Engineer: The site on secondary thiamine-phosphate synthase mixes arginines and acidic side chains with exposed backbone and a few nonpolar groups. How does a minibinder of 86 residues complement such a surface, when every polar group it covers must give up water?

The target sequence is MRQAHGSLTIGTRGQGLVEITREVATWLDEQRIVNGLLTVFCRHTSASLTINENAAPAVRRDLERYFSTLAPESRSYEHDDEGPDDMPAHLKTALTDVSLSIPVQDGRMVLGTWQGMYLFEHRTAPHRRTLALHVIGE

The starting binder is MEEYLKIAVKLLRKIFPDMSEEKAKKRVKEQVEDEMKYNGLSEADAFKVVILMAYLKAEGKPADITEKEVKEFQKNFEKFAKKILN

This is the structural model for those sequences.
């Protein structure tokens, strides 16, 4: 049984989904784990993770639009001293994943054909987001 | 680039047989623009990535390829393209 730790820094350009599948797959390949468990952890409270369809660009746009209606900037929030998108971003983060757990088989993530891994940026300004990576196995 | 578009459209319509050629072209162009924007690729390299991803989907394979695998595909693209156009 072996394990490895890593980190990815992802630049974001505002609200939206940034696919990270390739970056994670590249890091995993370097660890030479054949069978195991991969964890990806988002080290932020205003960005999050999700696995969703990776084929139609419109899916990402529809997701972004939908989440804007769930936690709109136009609504009153008690926490309002870090900008109009800050509390909405925390809410959107609470509705999505802080971490992803992905089985590893034959040296690869067991993602389905239509699954992509995404960093979901909830703030409107560009940010640099840190993801922690951990894999344990054989 | 026109040949790359033809290849990508052919693969996309294999995945989605009811999609019109015009809709397939539009989706391919959007996918290429996303690759250029988010991954900083040239238009040619973005097309090659889009073609690779469409090929994997047409074969029912997962999309968890590495950067090394992408670069290998890009180096061998012309052989691959001949296979698809035939």
């Amino acid at each position: 049984m072996r394990q490895a730790h890593g980190s990815l820094t992802i630049g974001t350009r505002g609200q939206g989904l940034v696919e990270i599948t390739r970056e994670v797959a590249t890091w995993l390949d370097e660890q030479r784990i054949v069978n195991g468990l991969l964890t990806v952890f988002c080290r932020h409270t205003s960005a999050s993770l999700t696995i969703n369809e990776n084929a139609a660009p419109a899916v990402r746009r529809d997701l972004e639009r939908y989440f804007s209606t769930l936690a709109p900037e136009s609504r009153s929030y008690e926490h309002d001293d870090e900008g109009p998108d800050d509390m909405p971003a925390h809410l959107k983060t609470a509705l999505t994943d802080v971490s992803l757990s992905i089985p590893v088989q034959d040296g690869r993530m067991v993602l389905g054909t239509w699954q992509g891994m995404y960093l979901f940026e909830h703030r409107t300004a560009p940010h640099r987001r840190t993801l922690a990576l951990h894999v344990i196995g054989e | 680039m026109e040949e790359y578009l033809k290849i990508a459209v052919k693969l996309l319509r294999k995945i989605f047989p009811d999609m019109s050629e015009e809709k397939a072209k539009k989706r391919v162009k959007e996918q290429v623009e996303d690759e250029m924007k988010y991954n900083g690729l040239s238009e040619a390299d973005a097309f090659k990535v889009v073609i690779l991803m469409a090929y994997l989907k047409a074969e029912g394979k997962p999309a968890d390829i590495t950067e090394k695998e992408v670069k290998e595909f890009q180096k061998n693209f012309e052989k691959f393209a001949k296979k698809i156009l035939n």

Analyst: We can compare mutants, each against the template, meaning the best design so far. Every structure and binding effect here is computed, not measured.

Engineer: Take p.Lys57Leu. The binder's Lys57, in helix 3, lies against target Asn54, Ala55, Thr113 and Trp114.

Analyst: The mutant ranks lower, and the model cannot place it reliably. That partly polar patch probably suits a long, flexible chain with a polar tip better than a branched hydrocarbon. Lys57 stays.

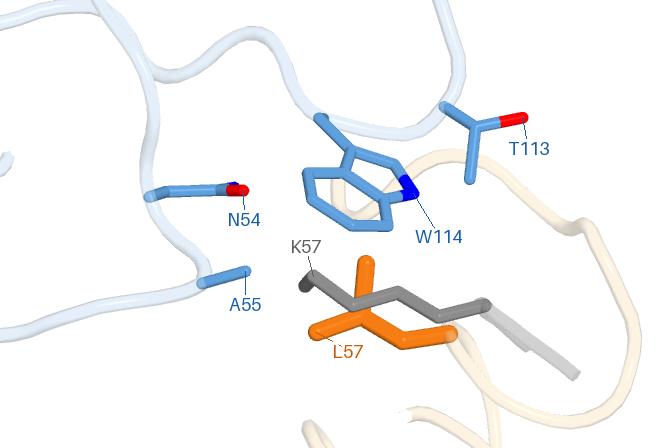
The p.Lys57Leu site, with the old side chain gray, the new one orange, and target Asn54, Ala55, Thr113 and Trp114 blue. These views use one predicted model apiece and draw its polar contacts as dashes; the text goes by what most predictions agree on, which may be fewer bonds.

Engineer: What about p.Thr66Tyr? This binder loop threonine rests on Ala25, Thr26 and Asp29 of a target helix.

Analyst: It is far less likely to bind, by the model, and is dropped. No dependable binding arrangement emerges. A plausible reading is that the loop sits too close to the helix to accommodate an aromatic ring.

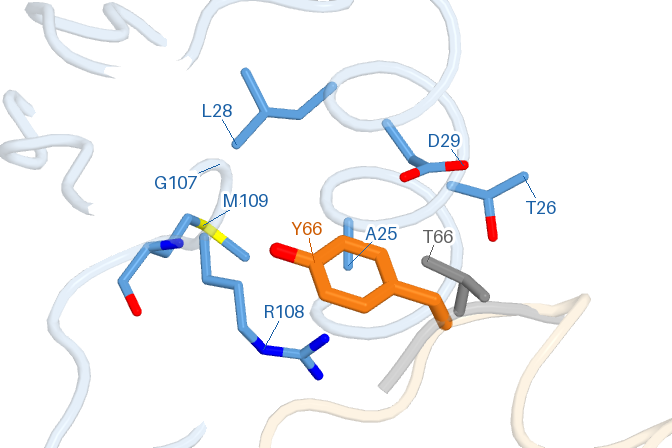
The p.Thr66Tyr mutant laid onto the template's pose, near target Ala25, Thr26, Asp29 and Arg108.

Engineer: And p.Ile15Val + p.Lys61Arg? In binder helix 1, Ile15 touches target Trp114, while the backbone of binder loop residue Lys61 hydrogen-bonds to target Thr113.

Analyst: The pair ranks about level, so the template stands. Valine still reaches the tryptophan, but arginine only grazes the threonine. Binder Arg27 gains contact with target Pro57, while binder Asp64, Thr66 and Glu67 give up some contacts. These shifts may offset one another.

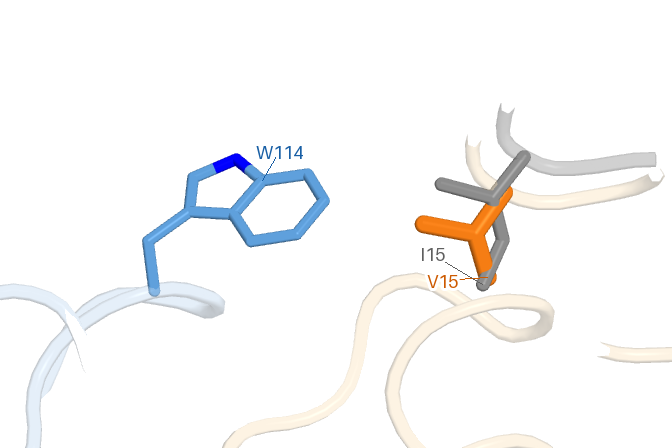
The p.Ile15Val edit beside target Trp114.

Engineer: In helix 2, binder Gln31 hydrogen-bonds to the backbone of target Ala55 and leans on target Pro57. What does p.Gln31His do?

Analyst: It outperforms the template in silico and replaces it. Histidine keeps both interactions, and binder Arg27 and Glu30 now also meet that proline. The stiffer ring may hold the same hydrogen bond while seating the helix more snugly.

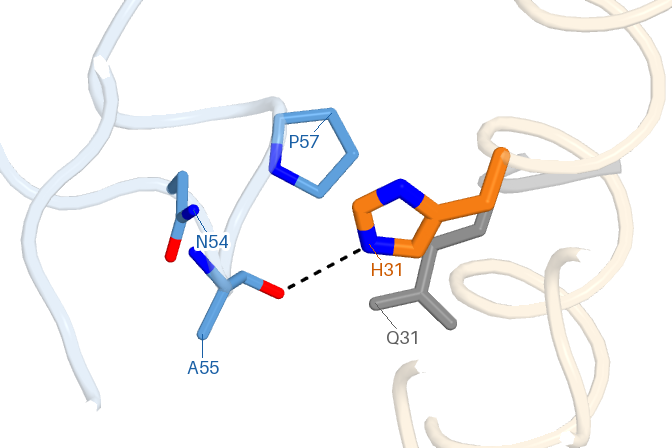
The p.Gln31His edit with target Asn54, Ala55 and Pro57.

Engineer: With that histidine in place, how does p.Thr66Tyr fare? The threonine still contacts target Ala25, Thr26 and Asp29.

Analyst: It ranks far lower, again without a trustworthy pose. The same result in both backgrounds supports the inference that space is tight here, and threonine is retained.

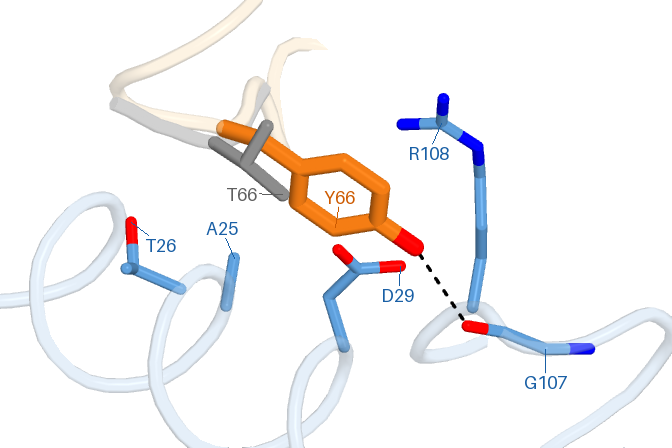
The p.Thr66Tyr edit among target Ala25, Thr26, Asp29 and Arg108.

Engineer: Consider p.Asp64Asn. This binder loop aspartate forms a salt bridge with target Arg108, bonds to it through its own backbone, and hydrogen-bonds to the backbone of target Met109.

Analyst: This mutant is more likely to bind, by the model, and becomes the template. Of those bonds, only the one to the methionine survives. Binder Pro62 settles onto target Leu111, and binder Thr66 leaves target Ala25. An amide can donate a hydrogen bond to a backbone carbonyl, which a charged carboxylate cannot, and that may outweigh the lost salt bridge.

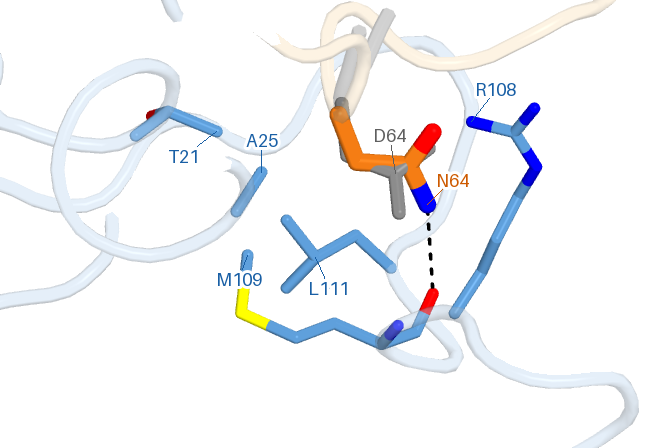
The p.Asp64Asn edit near target Arg108, Met109 and Leu111.

Engineer: How about p.Phe16Gln + p.Glu67Tyr? Binder loop residue Phe16 touches target Trp114. Binder Glu67, in helix 4, lies against and ion-pairs with target Arg22, sits near target Glu23, and bonds through its backbone to target Thr26.

Analyst: Together they rank higher, and both are carried forward. The glutamine has no stable target contact. The tyrosine keeps the backbone bond, covers target Arg22 and Glu23, and hydrogen-bonds to the latter. Trading repulsion between acids for a hydrogen bond is a reasonable explanation, but neither edit is isolated.

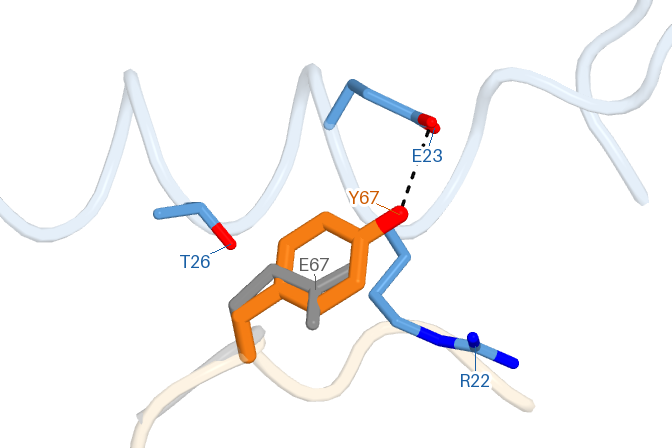
The p.Glu67Tyr edit facing target Arg22, Glu23 and Thr26.

Engineer: Binder Lys37, in helix 2, lies against target Arg13 despite their shared charge, and its backbone hydrogen-bonds to that residue. What happens with p.Lys37Arg?

Analyst: The ranking hardly moves, and lysine stays. Arginine keeps the packing and the close positive charges but lacks the backbone bond, which suggests that this bond is not decisive.

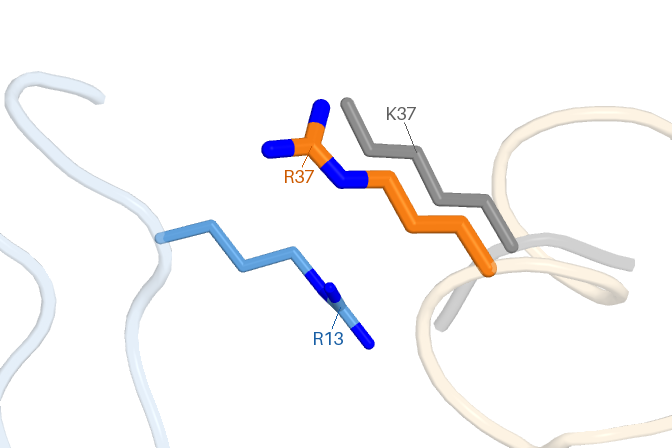
The p.Lys37Arg edit next to target Arg13.

Engineer: What of p.Pro62Leu + p.Glu69Asp? The binder's loop proline rests on target Leu111, and its helix 4 glutamate forms a salt bridge with target Arg108.

Analyst: The mutant underperforms by a wide margin in silico, so neither edit is kept. Its placement is too uncertain to read contacts from. Losing proline could loosen the loop, and the shorter acid could fall short of the arginine, but the effects cannot be separated.

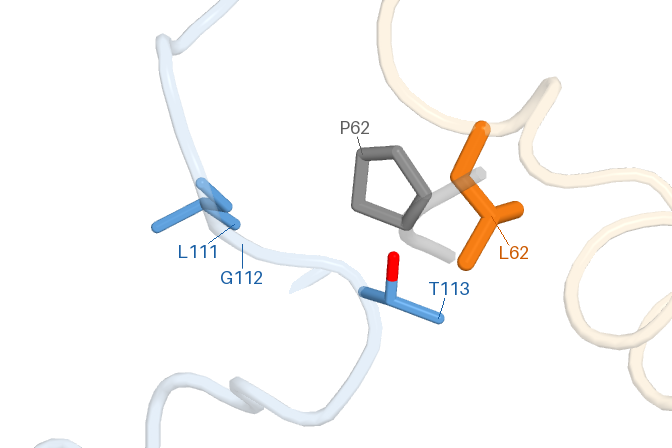
The p.Pro62Leu edit, with the mutant laid onto the template's pose, beside target Leu111, Gly112 and Thr113.

Engineer: And p.Lys61Thr? In this template, binder Lys61 only brushes target Thr113.

Analyst: It ranks lower and is set aside. The new threonine makes similarly faint contact, and binder Thr66 regains target Ala25. The contacts do not explain the drop.

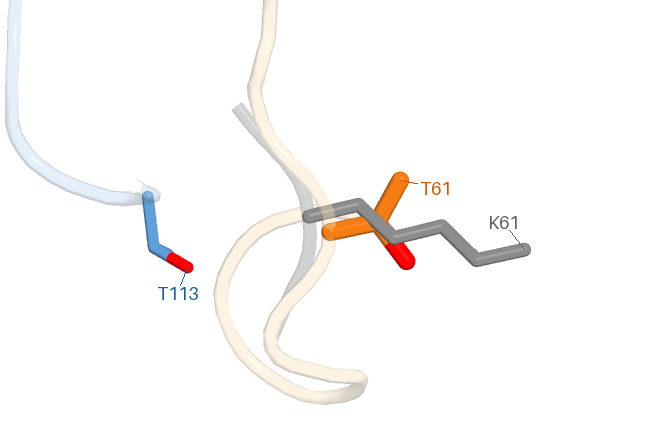
The p.Lys61Thr edit near target Thr113.

Engineer: Binder Arg27, in helix 2, lies across target Ala56 and Pro57. How does p.Arg27Met compare?

Analyst: It is about as likely to bind, by the model, and the template is unchanged. Methionine covers the same residues, so the contact probably relies on the hydrocarbon stretch more than on the charge.

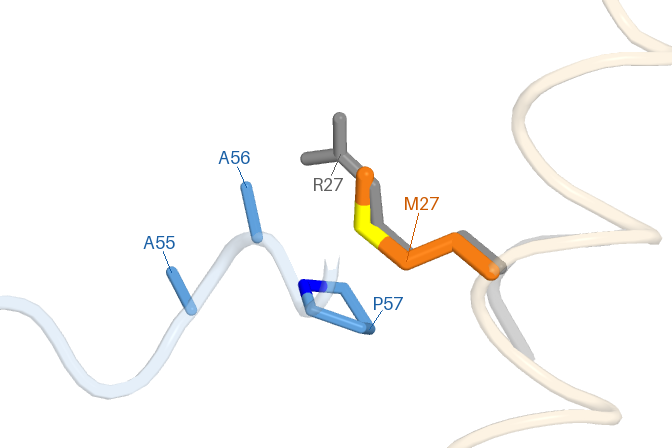
The p.Arg27Met edit with target Ala55, Ala56 and Pro57.

Engineer: What about p.Lys61Gln, at the loop lysine that skims target Thr113?

Analyst: It ranks roughly even and is not adopted. Glutamine also makes only slight contact. Since arginine is tolerated in a paired edit and threonine ranks lower, the loop may prefer a side chain unbranched near the backbone, with charge optional.

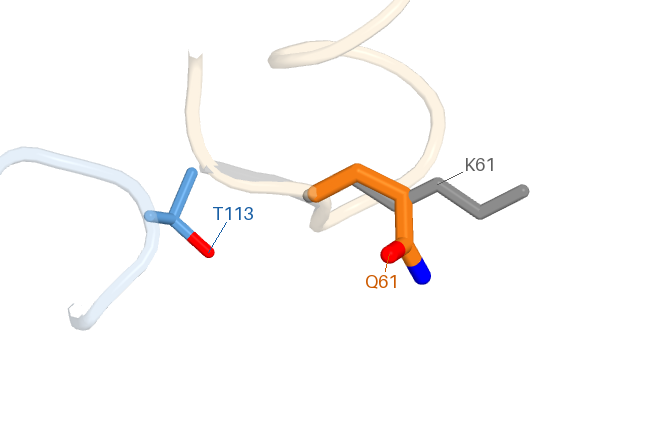
The p.Lys61Gln edit beside target Thr113.

Engineer: Take p.Glu69Lys, at the binder glutamate that ion-pairs with target Arg108.

Analyst: By the model, it is less likely to bind, so glutamate remains. Lysine puts a positive charge near the arginine, and binder Pro62 loses target Leu111, although binder Thr66 picks up target Ala25. Turning attraction into repulsion is the likely cost.

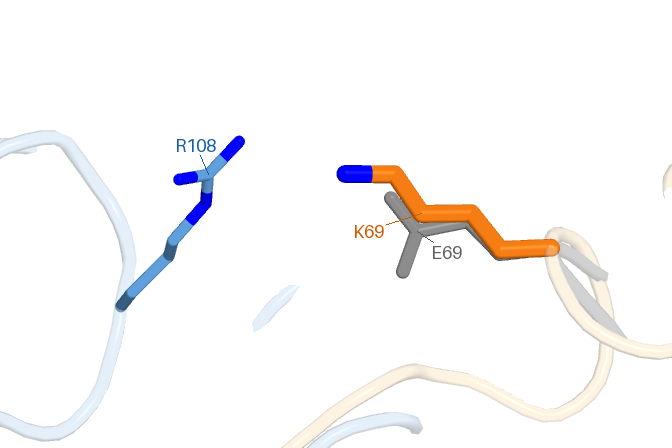
The p.Glu69Lys edit opposite target Arg108.

Engineer: Binder Asn39, in helix 2, scarcely reaches target Arg22 and Glu23. What does p.Asn39Lys do?

Analyst: It ranks higher and becomes the template. Lysine forms a salt bridge with target Glu23 and hydrogen-bonds to the backbone of target Glu19. Binder Tyr38 also gains contact with target Arg13, and binder Tyr67 with target Thr26. Extra length and a positive tip appear to engage partners that asparagine cannot.

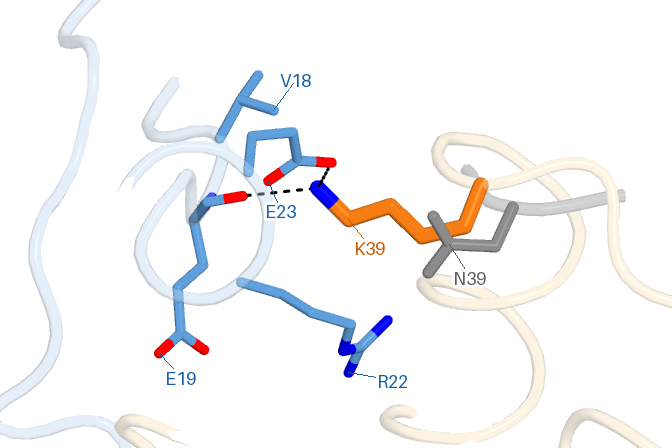
The p.Asn39Lys edit among target Val18, Glu19, Arg22 and Glu23.

Engineer: And p.Gln16Phe + p.Ile65Phe? Both are in binder loops. The glutamine has no lasting target contact, and the isoleucine just grazes target Arg22, Ala25 and Arg108.

Analyst: The pair performs about equally in silico and is not kept. Binder Phe16 meets target Trp114 again, and binder Phe65 lies on target Arg22. Binder Arg27 and Lys57 add hydrogen bonds to the target backbone, and binder Thr66 touches target Ala25. Added contacts evidently need not improve predicted binding.

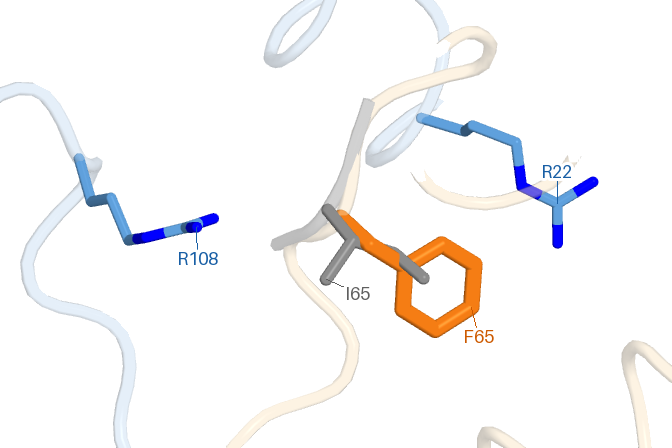
The p.Ile65Phe edit near target Arg22 and Arg108.

Engineer: How does p.Arg27Met fare on this template, where the arginine still covers target Ala56 and Pro57?

Analyst: Its rank is essentially unchanged, so arginine stays. Methionine preserves the packing, and the backbone of binder Asn64 gains a hydrogen bond to target Arg108. Again the charge seems dispensable.

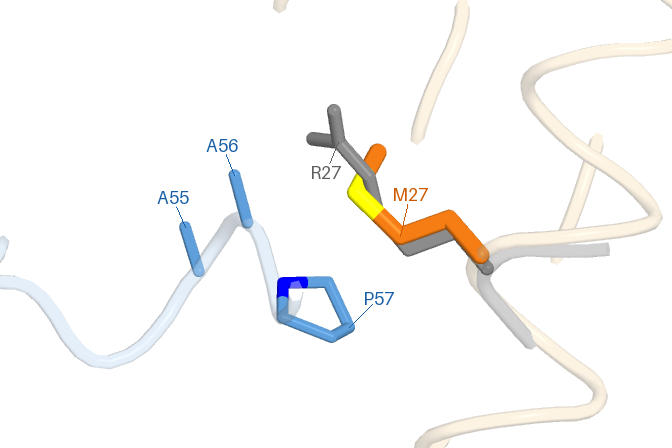
The p.Arg27Met edit alongside target Ala55, Ala56 and Pro57.

Engineer: Consider p.Lys39Asn + p.Tyr67Ala. The lysine bonds to target Glu23 and the backbone of target Glu19. The tyrosine lies over target Arg22, Glu23 and Thr26, hydrogen-bonding to the glutamate and, through its backbone, to the threonine.

Analyst: This mutant ranks far lower, and the template holds. Asparagine hardly reaches the target, alanine retains only the backbone bond, and binder Tyr38 loses target Val18. The loss is larger than the earlier gain from lysine, which hints that the tyrosine matters too, though the alanine edit never appears alone.

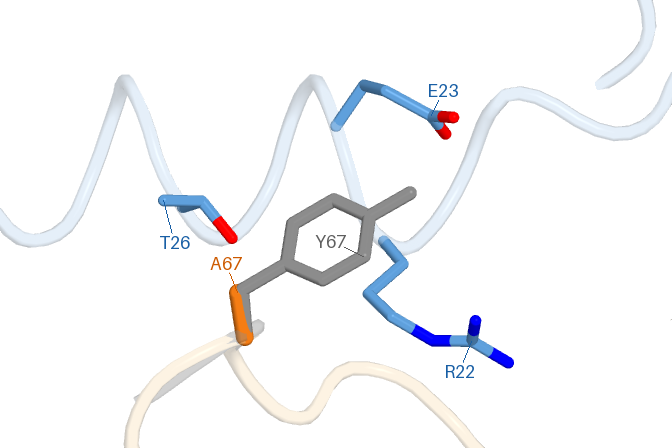
The p.Tyr67Ala edit facing target Arg22, Glu23 and Thr26.

Engineer: Which design ranks highest overall?

Analyst: The one carrying p.Phe16Gln + p.Gln31His + p.Asn39Lys + p.Asp64Asn + p.Glu67Tyr. It is far more likely to bind than the start, by the model, and its interface is predicted with confidence.

Its sequence is MEEYLKIAVKLLRKIQPDMSEEKAKKRVKEHVEDEMKYKGLSEADAFKVVILMAYLKAEGKPANITYKEVKEFQKNFEKFAKKILN

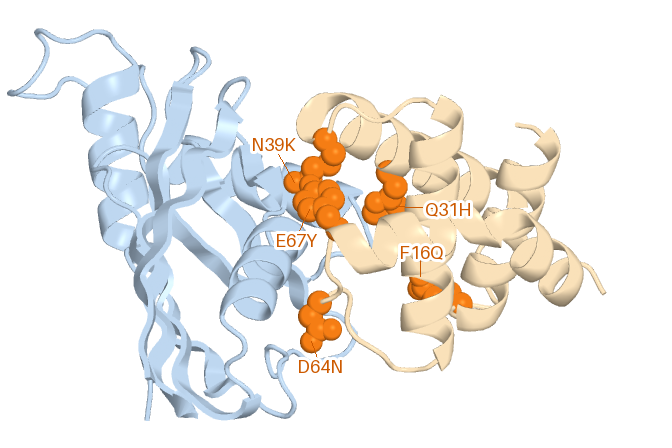
The whole final complex, with the target pale blue, the binder pale orange, and side chains that differ from the start as orange spheres.

Engineer: So what does this target want from a binder?

Analyst: Along the target helix bearing Arg22 and Glu23, the predictions favor a long, positive side chain at binder position 39 and a small one such as threonine at 66. Tyrosine at 67 also appears to fit, though that evidence comes from paired edits. Against the target's loops, they favor histidine at binder position 31, lysine at 57, a neutral amide at 64 and glutamate at 69.

Binder Glu30, Asp34 and Glu35 pair with target Arg61, Arg60 and Arg22 respectively, but no mutant tests them. Binder position 27 accepts methionine and 37 accepts arginine without a clear change.

The predictions argue against a bulky ring at binder position 66, leucine at 57, threonine at 61 and a positive charge at 69. They also disfavor replacing binder Pro62 with leucine while shortening Glu69, or removing binder Lys39 and Tyr67 together.